A phenylalanine sits on a surface loop of bacterial ribose 5-phosphate isomerase B, offering its ring to an approaching protein. That loop, with nearby helices and strands, formed the target site for a 90-residue minibinder. All structures and binding effects here were computed, and none was measured.

Target sequence: MHHFPPISQDSTLRSMSSSRIILATDHAGYPLKEVLKQYLQGEGVDTVDIGVFSEDPVDYPEIMRRGAAAVLEYGCPGIFLGGSGNGEAMAANKVRGIRAAVVWSEETAKLARAHNDANVMCLGGRLIKPELAKKCVDIFLSTEFEGGRHEKRVKDLE

Starting binder: MSDKRLLRLKLMDVFFRLSKEMDEFDKLAKKSKSWKDKKVQKIAGRNMNKINDYLTKKYFDKDNKVDVDEVKSEMKKKFKELKKFILKAR

Predicted starting complex, target first:
Amino acid sequence: MHHFPPISQDSTLRSMSSSRIILATDHAGYPLKEVLKQYLQGEGVDTVDIGVFSEDPVDYPEIMRRGAAAVLEYGCPGIFLGGSGNGEAMAANKVRGIRAAVVWSEETAKLARAHNDANVMCLGGRLIKPELAKKCVDIFLSTEFEGGRHEKRVKDLE
Amino acid sequence: MSDKRLLRLKLMDVFFRLSKEMDEFDKLAKKSKSWKDKKVQKIAGRNMNKINDYLTKKYFDKDNKVDVDEVKSEMKKKFKELKKFILKAR
């Protein structure tokens, strides 16, 4: 990572690196999480993988809470996966400060960011095809929150 | 910085390091001759889950009593055993 032109004490761009992503999944999302992890790492993204690491059944709410805590403490986005993504979003949204959105299309990935300032994207690993999931990840990570009329609504969620 | 926030940052650092140990193991495992065997893959995954749950539940979920040096020592020990497994598997 390059710094801005020298400032004597600076350094530094300390904005949250968009290159760090929290990954969290239950067993149903595990295969897709591995695909996305390889994809993200191949693009130079610094992944923090909360698990899980096999398809053996697990209790997803605690995993999602740990992922949510990491999203908030690192100040970086999360990609959480399950069978449909719904339970993962519900569990994540119980954590104050998380805005988790279920995404199943390029448009829902864009709007989650642009309109809702989502900091977590939830994917259904049994439902979304891997190539679409990769596109959704790219869109989610590159789309800025629009602010404006959306800002008050997002604040009211808190 | 409050003591509570410092502890959370230490726990997040441990969590980050655990994730990196998992990544390093994954790279080593995928290069081993044994990785072609799906049974080896499943056993490795189950052991990674056990390590992850043990360390995160023991230390992350009980953040007011974290001994960071103990966590790092246990992490090294558990991954050494896991690496031995994958290198010996056939």
């Amino acid at each position: 990572m390059h710094h801005f032109p020298p400032i004597s004490q600076d350094s530094t761009l300390r904005s949250m690196s968009s290159s760090r992503i929290i990954l969290a999944t239950d067993h149903a999302g595990y295969p897709l999480k591995e695909v996305l992890k390889q994809y993200l790492q191949g693009e130079g993204v610094d992944t923090v993988d909360i698990g899980v690491f096999s398809e053996d059944p697990v209790d997803y709410p605690e995993i999602m809470r740990r992922g949510a805590a990491a999203v908030l403490e690192y100040g970086c986005p999360g990609i959480f996966l399950g069978g449909s993504g719904n339970g993962e979003a519900m569990a994540a949204n119980k954590v104050r400060g998380i805005r988790a959105a279920v995404v199943w299309s390029e448009e829902t990935a864009k709007l989650a960011r642009a309109h809702n300032d989502a900091n977590v994207m939830c994917l259904g690993g049994r439902l979304i095809k891997p190539e679409l999931a990769k596109k959704c990840v790219d869109i989610f990570l590159s789309t800025e929150f629009e602010g404006g009329r959306h800002e008050k609504r997002v604040k009211d969620l808190e | 910085m409050s003591d509570k926030r410092l502890l959370r940052l230490k726990l997040m650092d441990v969590f980050f390091r655990l994730s990196k140990e998992m990544d390093e193991f994954d790279k080593l495992a995928k290069k081993s001759k044994s990785w072609k065997d799906k049974k080896v893959q499943k056993i490795a995954g189950r052991n990674m889950n056990k390590i992850n749950d043990y360390l995160t539940k023991k230390y992350f979920d009980k953040d007011n009593k974290v001994d960071v040096d103990e966590v790092k020592s246990e992490m090294k020990k558990k991954f050494k055993e896991l690496k031995k497994f994958i290198l010996k598997a056939r």

The binder began with two helices against the site. Its M22, M48, N49 and N52 gathered around that phenylalanine, the target's F53.

## Trial 1: position 23

The change was D to S at position 23, in the binder's first helix. The aspartate had formed a salt bridge with target K37 and a hydrogen bond with Q41. Carrying serine, the binder was predicted to bind less well than the starting design. Serine only grazed Q41, probably being too short and lacking the charge to hold K37. The aspartate stayed.

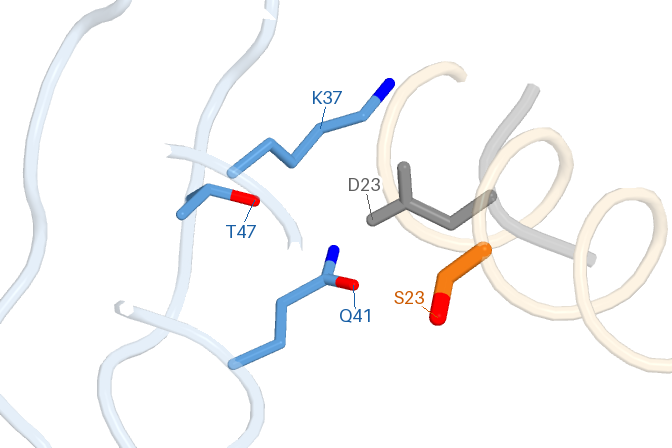
D to S at position 23 beside target K37, Q41 and T47, with the old side chain gray, the new one orange and target residues blue. Throughout, dashed lines are the polar contacts of just the one model drawn; the discussion ignores those that don't recur across predictions.

## Trial 2: position 12

Next came M to K at position 12. This first-helix methionine lay against target A70, E73 and Y74, with a backbone hydrogen bond to Y74. After the change, predicted affinity was about level. Lysine kept its contacts with Y74, perhaps because its long stem can stand in for methionine. It was not adopted.

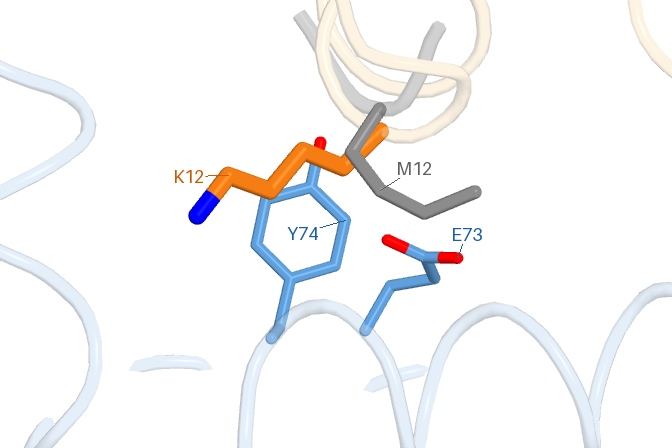
M to K at position 12 near target E73 and Y74, with the old binder laid onto the new pose.

## Trial 3: position 20

K to E at position 20 reversed a first-helix charge that had paired with target D46; the lysine also hydrogen-bonded to the backbone of T47. The short version: predicted binding was worse. Glutamate found no lasting partner, as might be expected of an acid facing another acid, and lysine remained.

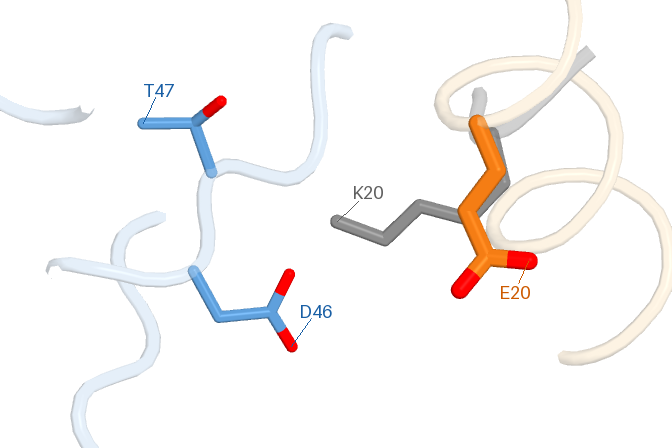
K to E at position 20, with target D46 and T47.

## Trial 4: position 45

In the second helix, G to Q at position 45 replaced a glycine that only brushed target F53 and S54. With glutamine, modelled binding improved. The new side chain rested against S54, although binder R46 stopped leaning on target D56. Glutamine may have filled empty space, and it also suits a helix better than glycine. This became the best design so far.

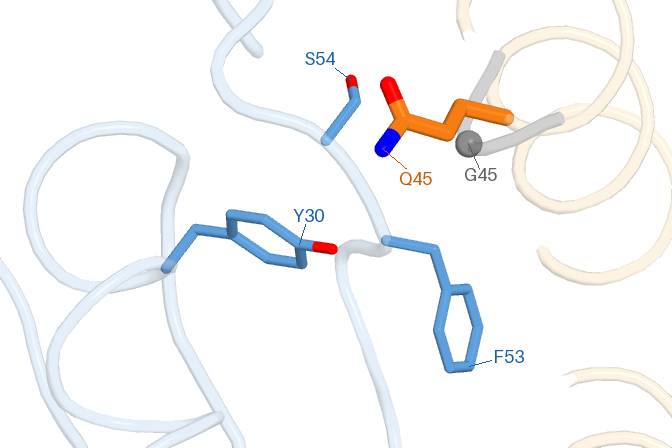
G to Q at position 45, with target Y30, F53 and S54.

## Trial 5: positions 30 and 49

This trial combined K to M at position 30 with N to S at position 49. The lysine had scarcely reached target E34, while the asparagine lay against F53 and hydrogen-bonded to its backbone and to S54. The pair brought a large predicted loss in affinity and was dropped. No reliable bound structure emerged. Shortening the well-connected asparagine is a plausible cause, but neither change was tested alone.

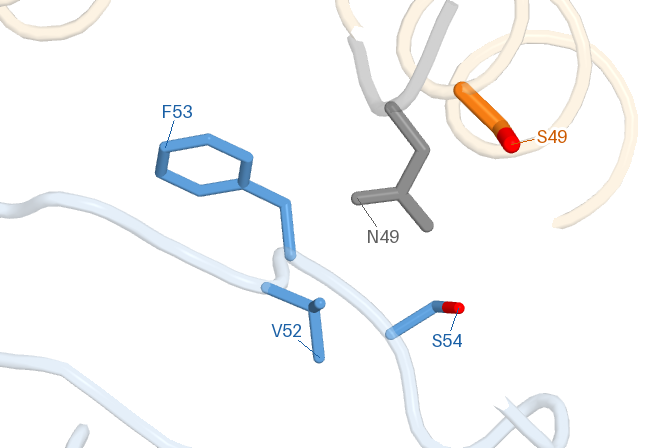
N to S at position 49, laid onto the earlier pose beside target V52, F53 and S54.

## Trial 6: position 60

F to L at position 60 shrank a second-helix side chain that rested on target R65 and R66. The computed verdict was much worse binding, so phenylalanine stayed. The variant could not be placed with confidence, leaving no new contacts to explain why this version of the binder tolerated leucine so poorly.

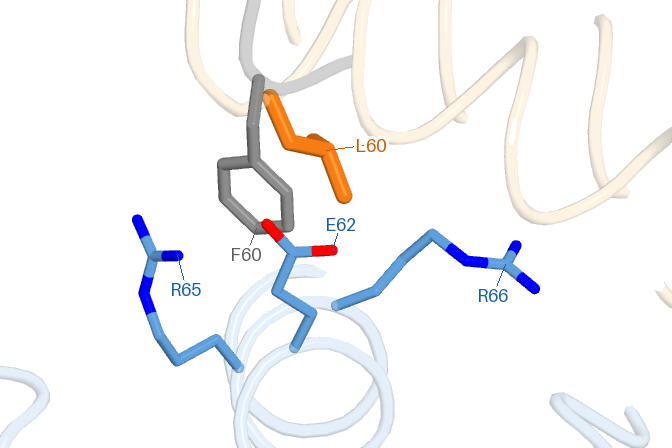
F to L at position 60, laid onto the earlier pose beside target E62, R65 and R66.

## Trial 7: position 13

D to M at position 13 replaced a first-helix aspartate in faint contact with target Y74. Carrying methionine, the binder was predicted to be greatly impaired, and its position on the target became uncertain. Such a faint contact does not explain the loss. The change was discarded.

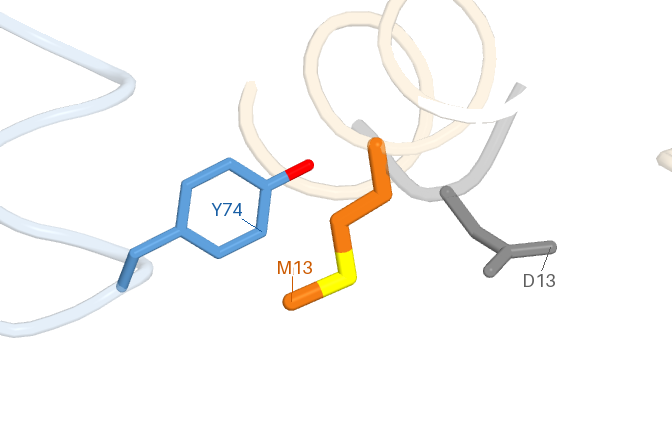
D to M at position 13, laid onto the earlier pose beside target Y74.

## Trial 8: positions 16 and 45

F to Q at position 16 came with Q to S at position 45. The first-helix phenylalanine had covered target R20 and V48, and the glutamine had touched S54. Expected affinity fell below that of the best design so far. Binder Q16 hydrogen-bonded to target Y74, while S45 touched S54 and bonded to the F53 backbone. These bonds may not have repaid the lost ring, though either change could be responsible. Neither was kept.

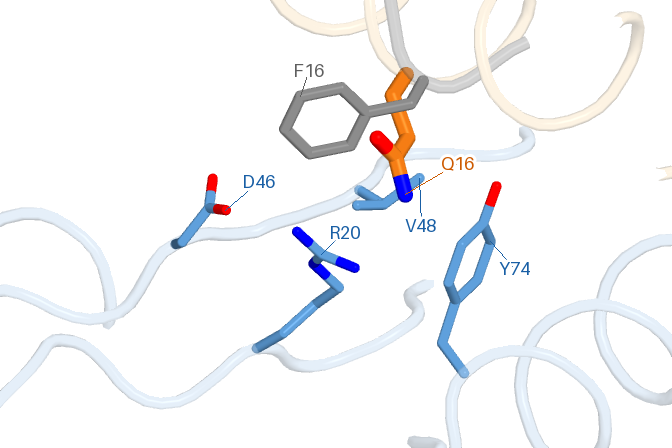
F to Q at position 16, with target R20, D46, V48 and Y74.

## Trial 9: position 52

N to D at position 52 altered a second-helix residue that touched target F53 and hydrogen-bonded to R66 and the I50 backbone. In short, predicted binding was much worse, with no dependable bound arrangement. Aspartate has nearly the same shape but cannot donate a side-chain hydrogen bond, which the target backbone may require. Asparagine stayed.

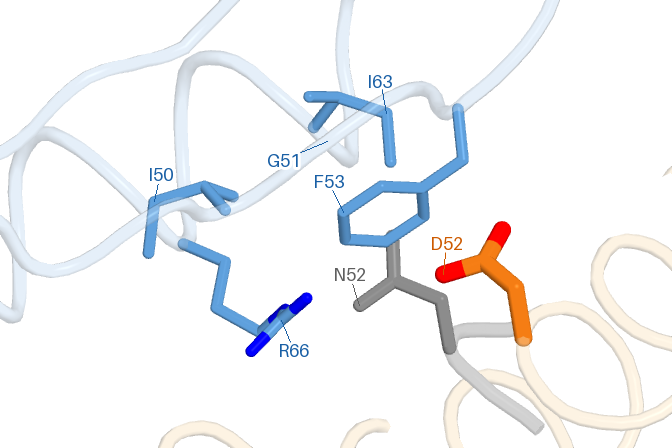
N to D at position 52, laid onto the earlier pose beside target I50, G51, F53, I63 and R66.

## Trial 10: position 20

K to R at position 20 swapped the binder's partner for target D46. With arginine, predicted binding was essentially unchanged. The salt bridge survived, though the new side chain came near the target's own positive R20. Taken with the glutamate trial, this suggests that charge mattered more than exact shape. Lysine was retained.

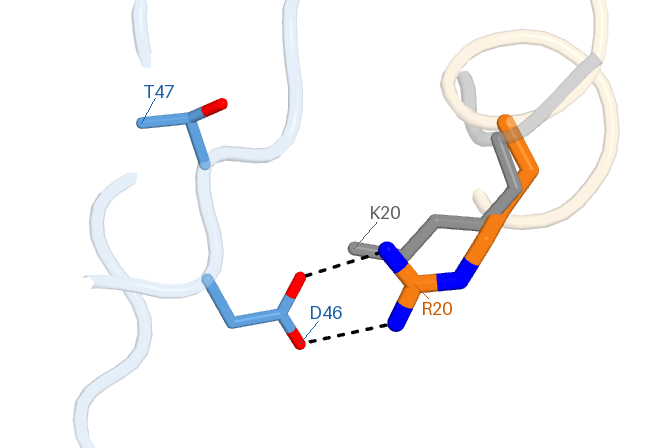
K to R at position 20, with target D46 and T47.

## Trial 11: positions 26 and 60

D to H at position 26 was paired with F to L at position 60. The first-helix aspartate had sat near the like charge of target E34, and the phenylalanine against R65 and R66. Together, the changes gave a predicted gain in affinity, and both were carried forward.

Histidine only skimmed E34, and leucine lightly touched E62 and R66. Since leucine alone had fared badly on the same design, histidine made the difference in its company, perhaps by relieving repulsion. Whether histidine would help without leucine went untested.

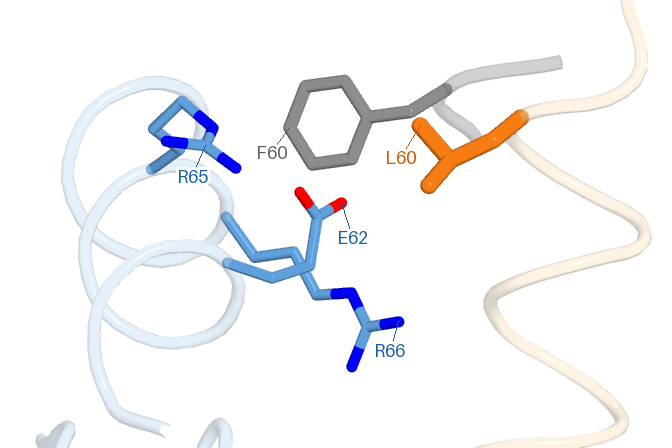
F to L at position 60, with target E62, R65 and R66.

## Trial 12: positions 12 and 19

The changes were M to N at position 12 and S to V at position 19. Methionine had contacted target E73 and Y74; the first-helix serine had nestled against V48 and hydrogen-bonded to the D49 backbone. Predicted binding was far weaker, without a trustworthy complex, and both changes were dropped. Asparagine lacks the reach of methionine or lysine, and valine has no hydroxyl, so either could have contributed.

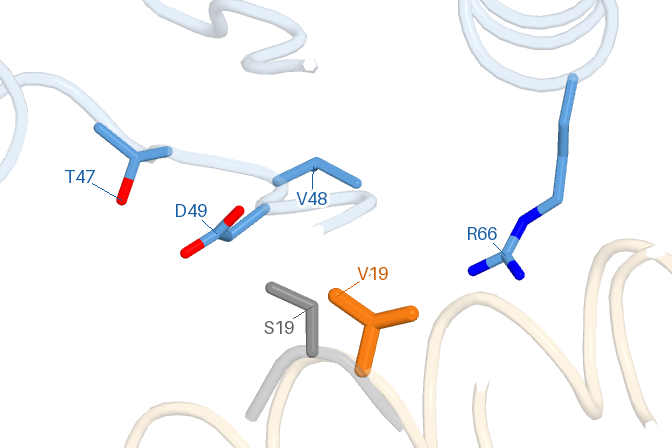
S to V at position 19, with target T47, V48, D49 and R66.

## Trial 13: position 26

H to K at position 26 put a positive charge where histidine had skimmed target E34. Carrying lysine, the binder was predicted to bind less well than the best design so far. Lysine did form a salt bridge with E34, so the contacts do not explain the decline. Histidine remained.

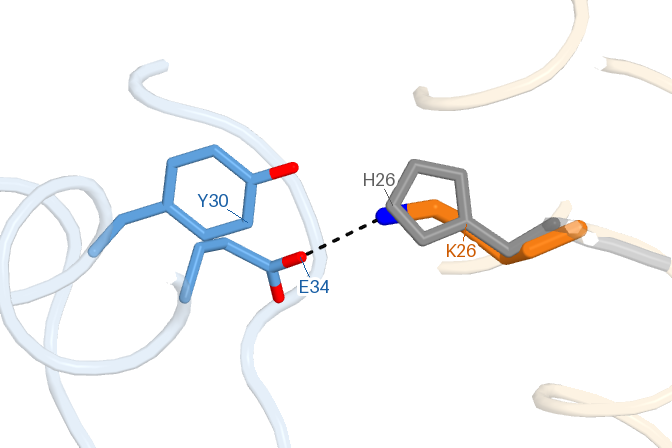
H to K at position 26, with target Y30 and E34.

## Trial 14: positions 23 and 60

D to A at position 23 accompanied L to P at position 60. The aspartate had engaged target K37 and Q41 while lying near the negative D49, and leucine had grazed E62 and R66. Computed affinity dropped sharply, no convincing placement was found, and the pair was rejected. Alanine cannot form the salt bridge and proline tends to disrupt helices, but their effects could not be separated.

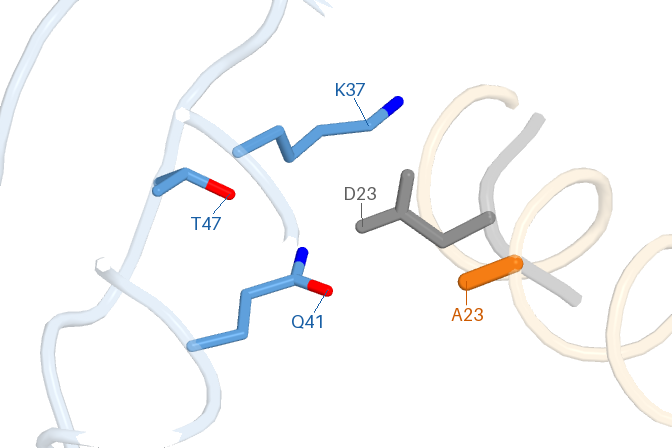
D to A at position 23, laid onto the earlier pose beside target K37, Q41 and T47.

## Trial 15: position 60

L to K at position 60 added charge to the residue grazing target E62 and R66. The short version: modelled binding was weaker. Lysine lay against E62 without forming a salt bridge, and binder F16 lost contact with target D46. The target's nearby arginines may have made a positive charge unwelcome. Leucine stayed.

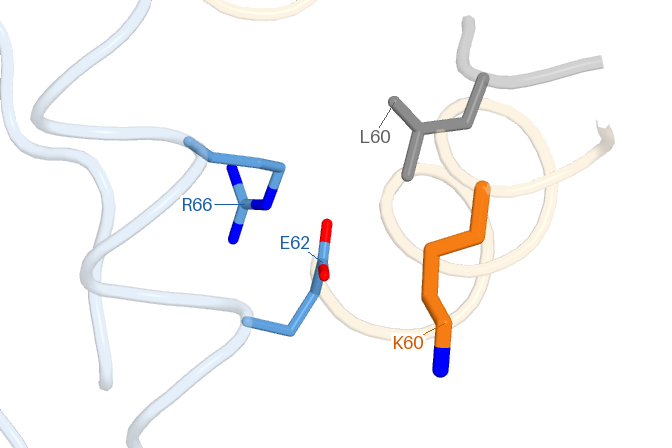
L to K at position 60, with target E62 and R66.

## Trial 16: position 16

F to Y at position 16 added a hydroxyl to the ring lying over target R20, D46 and V48. With tyrosine, modelled binding improved on the best design so far, and the change was kept. The ring held its contacts while gaining a hydrogen bond to D46. Unlike glutamine earlier, tyrosine offered a polar group without giving up the ring, which probably explains the benefit.

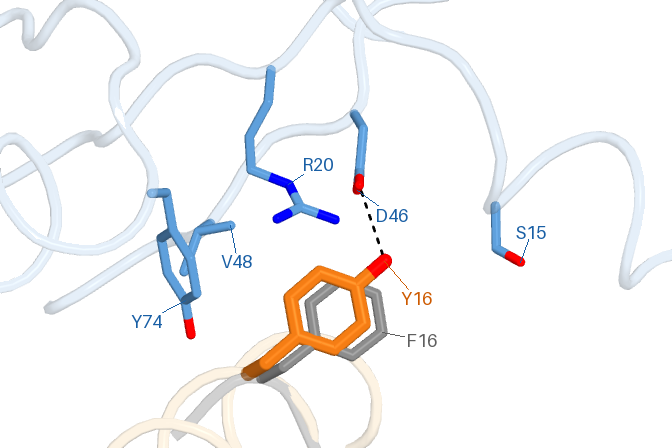
F to Y at position 16, with target S15, R20, D46, V48 and Y74.

## Trial 17: positions 9 and 13

L to I at position 9 was combined with D to M at position 13. The first-helix leucine had rested on target E73, and the aspartate had brushed Y74. Afterward, predicted affinity was lower, and neither change was adopted. Isoleucine hardly reached E73, and methionine still only brushed Y74. The looser contact may have mattered, but methionine had already fared poorly alone.

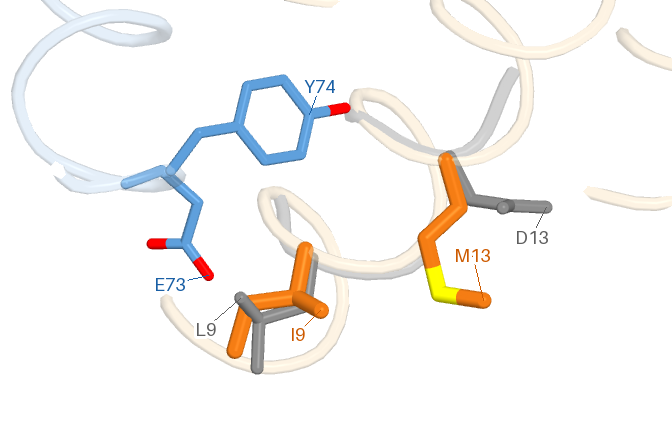
L to I at position 9 and D to M at position 13, with target E73 and Y74.

## What this target wants

The best design overall came from trial 16, with Y16, H26, Q45 and L60 replacing the original residues. It was predicted to bind far better than the start, through a confidently modelled interface.

Final binder: MSDKRLLRLKLMDVFYRLSKEMDEFHKLAKKSKSWKDKKVQKIAQRNMNKINDYLTKKYLDKDNKVDVDEVKSEMKKKFKELKKFILKAR

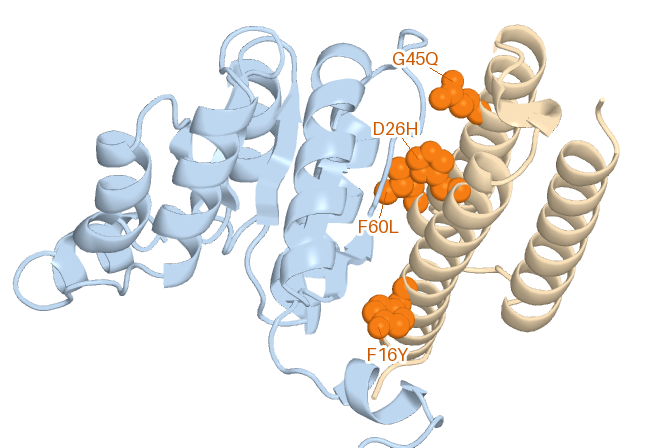
The final complex, with the target pale blue, the binder pale orange and side chains that differ from the start as orange spheres.

The predictions favor surrounding target F53 with binder M22 and M48, while N49 and N52 hydrogen-bond to the loop's backbone. Glutamine at position 45 adds contact with target S54 and, in the final model, a hydrogen bond to Y30.

Along the binder's first helix, they favor a long side chain at 12 against target Y74, tyrosine at 16 over R20, D46 and V48, and a small hydroxyl at 19 by the D49 backbone, though that serine was never changed alone. Position 20 suits a positive charge for target D46, and position 23 an aspartate for K37 and Q41. Histidine at 26 and leucine at 60 are supported as a pair.

The predictions argue against acids at binder positions 20 and 52, serine at 23, methionine at 13, lysine at 26 or 60, and leucine at 60 while aspartate remains at 26.